Interviewer: The target is ACR from Methanosphaera: MYELVIYNNKIEQKHIKLEYASNFYKRLIGLMFKNTIKPLLFTQKTSKRHFSSIHTFFMKKTIDILYISEDNKILEYVTLPPWKMYIPKNNQTKYIIELPKNTIKKNKITTNTTIEVVKRI

The starting minibinder is: QTRKERSKNFLRYMYRQIELNKEEISKKDRKKIIKLLDAIRDEVSKQGPDIKKIEKLLDKLFKILEQ

Structure prediction before any mutation:
Amino acid sequence: MYELVIYNNKIEQKHIKLEYASNFYKRLIGLMFKNTIKPLLFTQKTSKRHFSSIHTFFMKKTIDILYISEDNKILEYVTLPPWKMYIPKNNQTKYIIELPKNTIKKNKITTNTTIEVVKRI
Amino acid sequence: QTRKERSKNFLRYMYRQIELNKEEISKKDRKKIIKLLDAIRDEVSKQGPDIKKIEKLLDKLFKILEQ
Repeated sequence: MYELVIYNNKIEQKHIKLEYASNFYKRLIGLMFKNTIKPLLFTQKTSKRHFSSIHTFFMKKTIDILYISEDNKILEYVTLPPWKMYIPKNNQTKYIIELPKNTIKKNKITTNTTIEVVKRI
Repeated sequence: QTRKERSKNFLRYMYRQIELNKEEISKKDRKKIIKLLDAIRDEVSKQGPDIKKIEKLLDKLFKILEQ
């Protein structure tokens, strides 16, 4: 099981449980047709930007997206309405996290926010 | 965005993803997926596309992707 841990300051933590897109078909489908957006994690085999594209085809809701490096740095983030595609500007992405709309705003996430992508047993 | 533009963008994305990730797709599934994408592309390109036919082709495609 994976979690996104968000630190507001050194003491306070917030935990978001992540579903995991474990194969190509799950990565391709993503959150298509979902009435409820559950946070979804993608792990990338290559950091080249064109392999980290995200789509919202057939989605019912706008989502927030975090692009995260292997060392848990937030590289960029975007809010993407349905029927769009986005290719990240960076070539360092290891983790992509799709989140419900307003998760970034609600948790005051910026590229300076300390986070951790953690695998739990 | 129009329905036709959305379909073209979706098809372009799908073809690219199948090519970029061809090593993760069985030869059997890749052949089925490409055949369905080609059929959707051909129908969308018609002067009077049959929307119900396109929806049925999409259902077949997504059943493969949801396995």

Where do they meet?

Designer: At a largely hydrophobic target surface spanning Phe24 to Phe33 and His50 to Phe58, plus Trp83 and Met85. All structures and binding outcomes here are predictions, with no measured affinities behind them.

Interviewer: The first trial changes binder Phe62 to Leu. The ring touches target Met32, Phe33 and Phe58. Is binding unchanged?

Designer: No, predicted binding goes up, making this the parent sequence. Leucine reaches only Phe33, but binder Tyr13 gains a hydrogen bond to target Ser53. The smaller side chain may let the binder settle better.

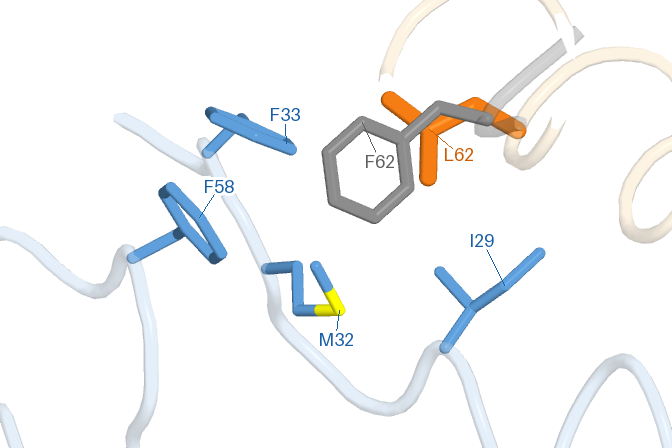
Phe62 to Leu near target Met32, Phe33 and Phe58, with the old side chain gray, the new one orange and the target blue. Only one of the repeated predictions is pictured each time, with dashes for its possible hydrogen bonds; some don't hold up in repeat predictions, and the text doesn't count them.

Interviewer: Next come Tyr13 to Ile and Gln17 to Tyr. Both originals hydrogen-bond to target Ser53; Tyr13 also lies against His55, Phe57 and Met85, and Gln17 against Leu28. What is the consequence?

Designer: Predicted binding becomes much weaker, with no reliable bound arrangement. Replacing both partners of Ser53 may be responsible, but the mutations can't be separated.

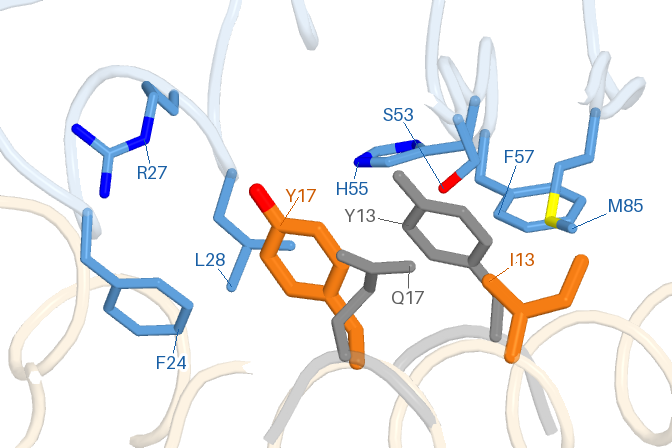
Tyr13 to Ile and Gln17 to Tyr, with target Leu28, Ser53, His55 and Phe57.

Interviewer: What happens to affinity with just Tyr13 to Phe, at that same Ser53 contact?

Designer: Predicted affinity falls. The ring still meets target His55, Phe57 and Met85, so the missing hydroxyl and its hydrogen bond probably explain the loss.

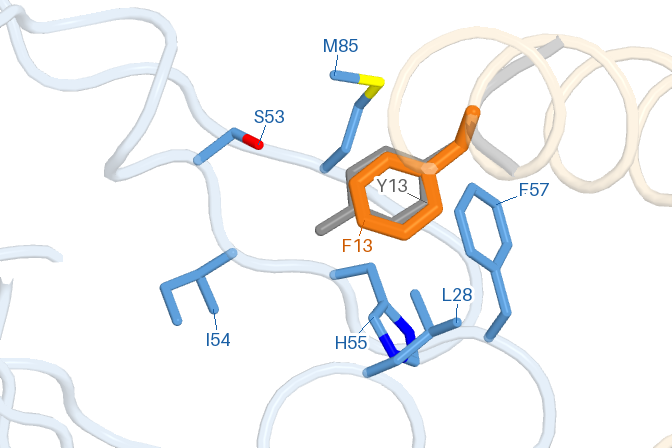
Tyr13 to Phe beside target Ser53, His55, Phe57 and Met85.

Interviewer: Binder Leu65, in the third helix, nestles against target Tyr25, Leu28 and Ile29. Briefly, Leu65 to Tyr and binding?

Designer: It greatly impairs predicted binding. Tyrosine keeps those neighbors, but binder Ile25 loses touch with target Tyr25. The bulkier ring may wedge the surfaces apart.

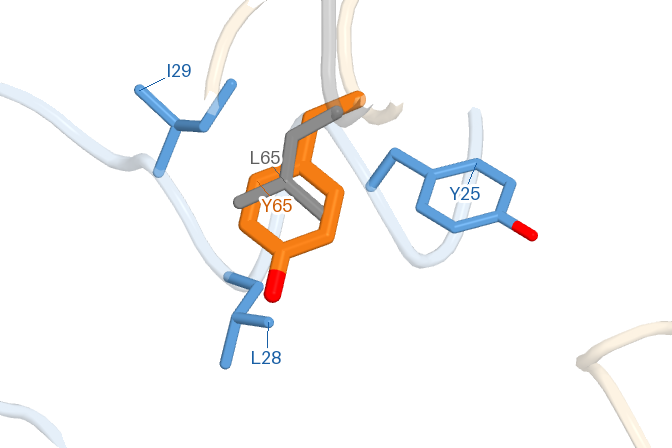
Leu65 to Tyr among target Tyr25, Leu28 and Ile29.

Interviewer: Now Arg6 to Lys with Gln17 to Lys. Arg6 rests on target Trp83, while Gln17 contacts Leu28 and Ser53. Is this a worse binder?

Designer: No, it is predicted to bind better and becomes the parent sequence. Lys6 stays on Trp83. Lys17 keeps glutamine's contacts, reaches Phe24 and adds hydrogen bonds to the Phe51 and Ser53 backbone, whose carbonyls would suit its amine. Tyr13 trades its Ser53 side-chain bond for packing against Ser53 and Ile54. Lys17 looks the likelier contributor, though it isn't isolated.

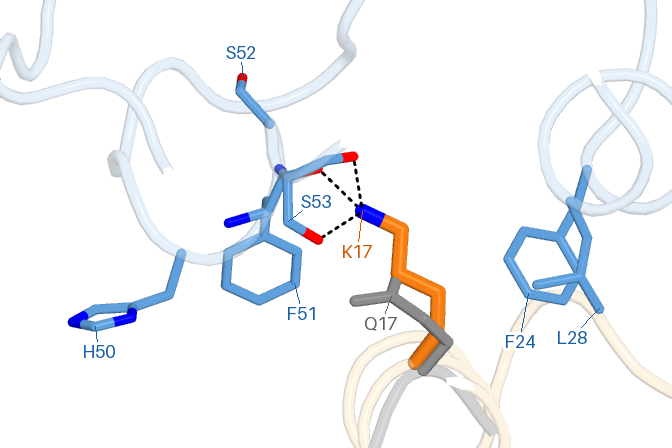
Gln17 to Lys near target Phe24, Leu28, Phe51 and Ser53.

Interviewer: Take Lys6 to Arg, at target Trp83, with Ile33 to Lys, where the binder's second helix touches target Tyr25. How does that compare with the parent sequence?

Designer: It binds far worse in the prediction, and no dependable pose emerges. Arg6 was tolerated earlier, so I suspect the charge replacing hydrophobic Ile33, without proof.

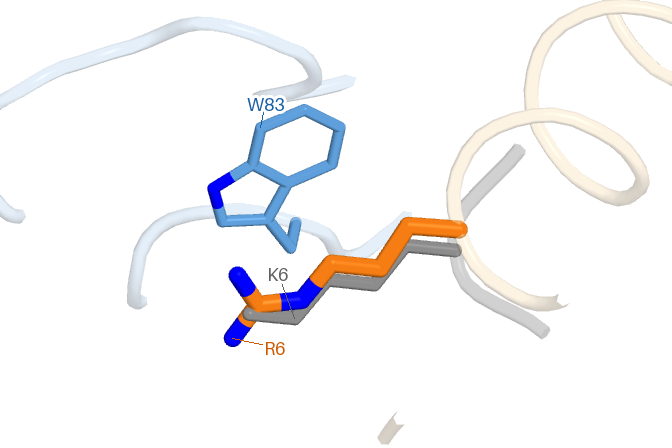
Lys6 to Arg beside target Trp83.

Interviewer: Binder Ile25 sits in a loop against target Phe24 and Tyr25. Does Ile25 to Val leave binding unchanged?

Designer: Yes, predicted binding is about the same. Valine reaches both rings, so the extra carbon seems dispensable. The parent sequence keeps isoleucine.

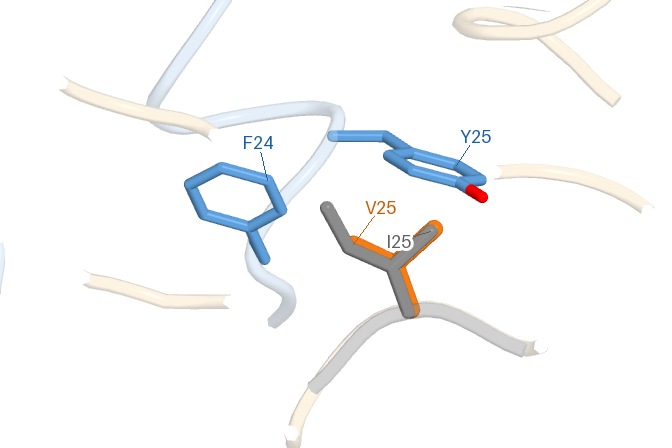
Ile25 to Val against target Phe24 and Tyr25.

Interviewer: Binder Gln1 has no lasting contact with the target. What consequence does Gln1 to Met have?

Designer: Essentially none for predicted binding, and it isn't kept. Methionine only grazes target Trp83 and Lys84, probably too loosely to matter.

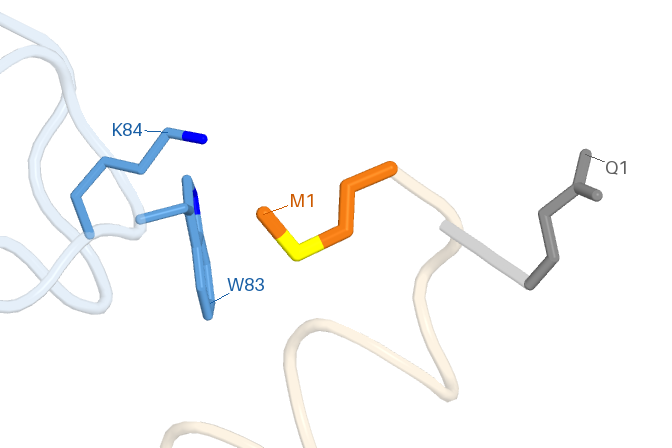
Gln1 to Met near target Trp83 and Lys84, with the old binder overlaid on the new pose.

Interviewer: Tyr13 now bonds to the backbone of target Ser53, and binder Asn21 touches target Phe24. What happens to affinity with Tyr13 to Phe plus Asn21 to His?

Designer: Predicted affinity holds steady, and neither is kept. Phe13 loses the hydrogen bond, while His21 adds contact with target Phe51. That gain might offset the loss.

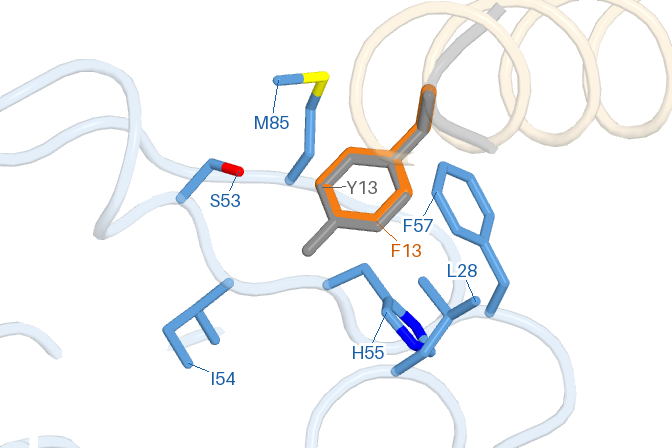
Tyr13 to Phe beside target Ser53, Ile54, His55 and Phe57.

Interviewer: Binder Leu20 leans on target His50 and Phe51, and Ile25 on Phe24 and Tyr25. Briefly, Leu20 to Met with Ile25 to Val?

Designer: The pair improves predicted binding, and both enter the parent sequence. Each keeps its partners, and binder Asp29 now lies against target Tyr25. Since Val25 alone was neutral, flexible methionine may fit His50 and Phe51 better, though the contacts don't show how.

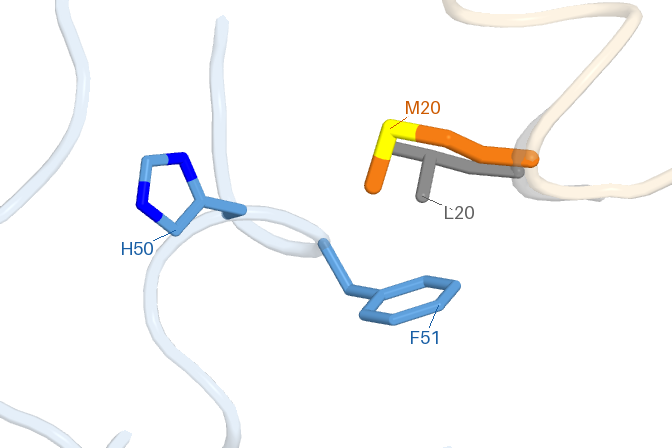
Leu20 to Met against target His50 and Phe51.

Interviewer: Binder Leu62 touches only target Phe33. Is the binder worse after Leu62 to Phe?

Designer: Yes, it is predicted to bind worse, despite regaining target Met32 and Phe58. As in the first trial, fit apparently matters more here than reach.

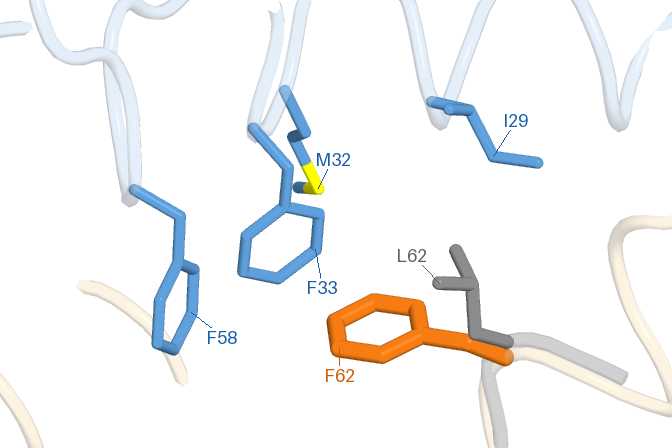
Leu62 to Phe near target Met32, Phe33 and Phe58.

Interviewer: Consider Tyr13 to Phe, at the target's Ser53 backbone, with Met20 to Leu, at His50 and Phe51. How does it compare?

Designer: Predicted binding is worse than the parent sequence's. The hydrogen bond disappears, as does Asp29's packing against target Tyr25. Leu20 keeps methionine's partners, but either mutation could contribute.

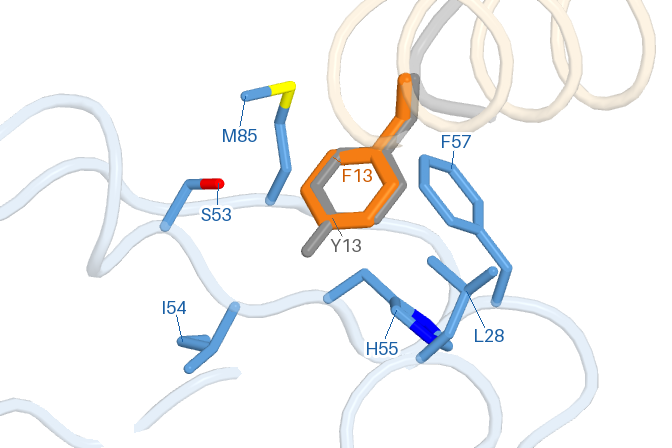
Tyr13 to Phe near target Ser53, His55 and Phe57.

Interviewer: Binder Asp42 makes no regular target contact, and Glu66 just brushes target Ile29. Do Asp42 to Val and Glu66 to Arg leave binding unchanged?

Designer: Yes, roughly, in the prediction, so neither stays. Val42 remains uninvolved and Arg66 only skims Ile29, Met32 and Phe33. Both seem peripheral.

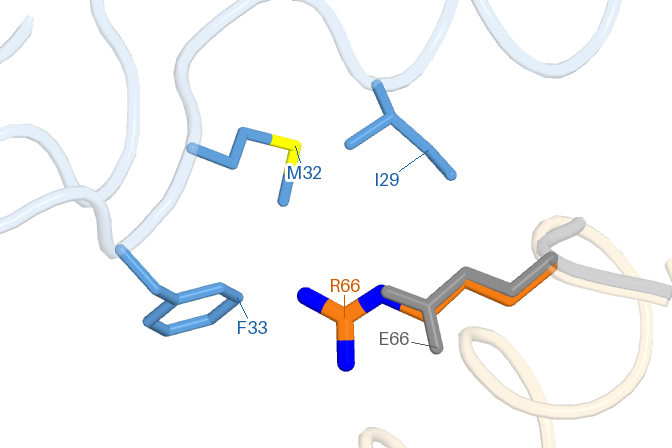
Glu66 to Arg near target Ile29, Met32 and Phe33.

Interviewer: What is the consequence of Tyr13 to Phe with Leu62 to Phe, changing the partners of target Ser53 and Phe33?

Designer: Predicted binding becomes weaker. Phe13 lacks the hydrogen bond, and Phe62 again extends to Met32 and Phe58. Binder Glu66 and Gln67 gain contact with target Ile29 and Tyr25, respectively, apparently too little to offset mutations that each hurt alone.

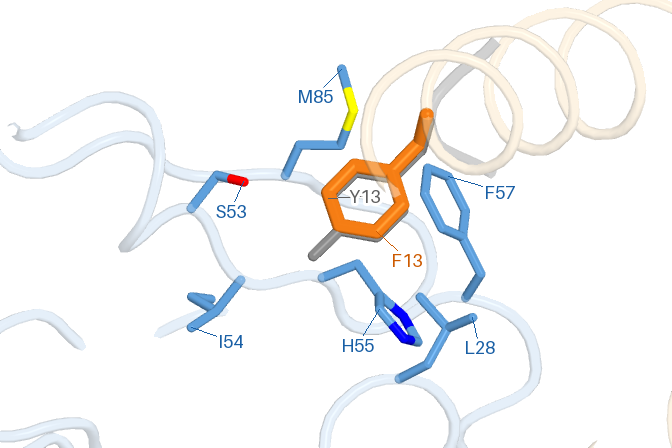
Tyr13 to Phe alongside target Ser53, Ile54 and Met85.

Interviewer: What happens to affinity with Glu66 to Met, at that faint contact with target Ile29?

Designer: Predicted affinity falls. Methionine engages Ile29 more firmly, but binder Phe10 loses target Met32, and Asp29 its packing against target Tyr25. The local gain may shift the binder unfavorably.

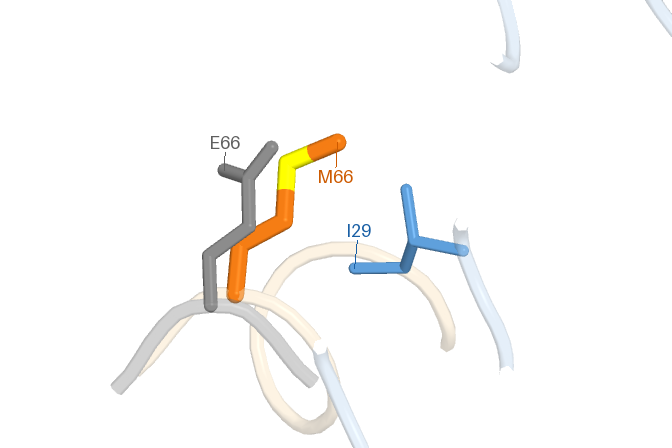
Glu66 to Met beside target Ile29.

Interviewer: Binder Lys22 has no consistent target partner, and Val25 meets target Phe24 and Tyr25. Briefly, Lys22 to Arg with Val25 to Ile?

Designer: No appreciable predicted effect, so the parent sequence stands. Arg22 finds no partner and Ile25 keeps both rings, though binder Ile18 loses target Phe24. Position 25 seems to accept either residue.

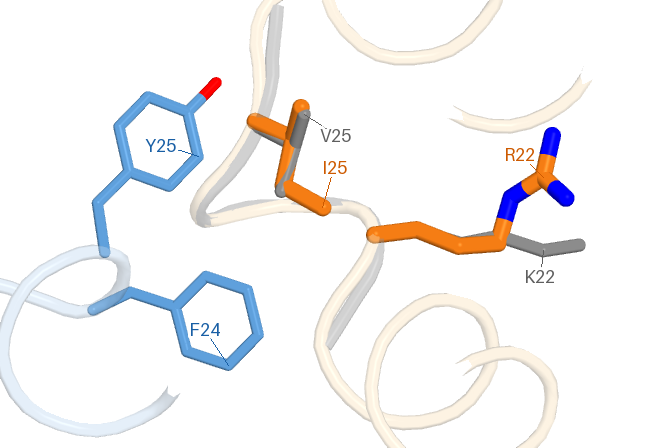
Val25 to Ile and Lys22 to Arg, with target Phe24 and Tyr25.

Interviewer: Which design is best overall?

Designer: The one carrying Arg6 to Lys, Gln17 to Lys, Leu20 to Met, Ile25 to Val and Phe62 to Leu. It has a confidently modelled interface and is predicted to bind far better than the start: QTRKEKSKNFLRYMYRKIEMNKEEVSKKDRKKIIKLLDAIRDEVSKQGPDIKKIEKLLDKLLKILEQ

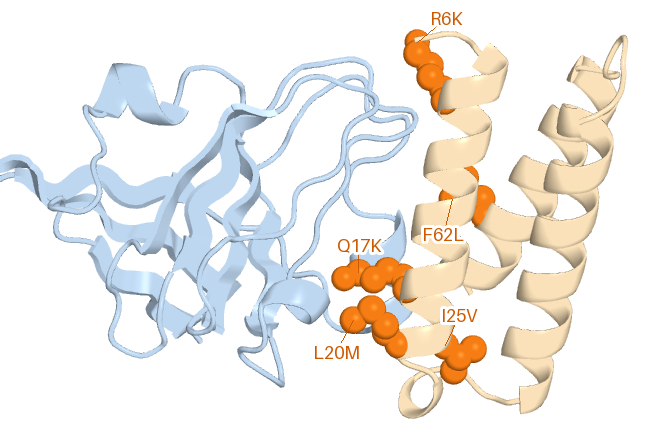
The final complex, with the target pale blue, the binder pale orange and side chains differing from the start as orange spheres.

Interviewer: What does this target want from a binder?

Designer: The predictions favor hydrophobic packing around hydrogen bonds to the target's Phe51 and Ser53 backbone. In the first helix, that means Tyr13 with its hydroxyl, Lys17 as a long donor, Met20 against target His50 and Phe51, and Phe10 against Phe57 and Phe58. Target Phe24 and Tyr25 suit valine or isoleucine at binder position 25, with Ile33 alongside Tyr25 and binder Glu24 forming salt bridges to target Arg27 and Lys45. The third helix does best with leucines at 62 and 65.

The predictions argue against aromatic rings at those two positions, losing the Tyr13 hydroxyl, methionine at 66 and, less certainly, a charge at 33. Extra contacts alone don't reliably improve predicted binding.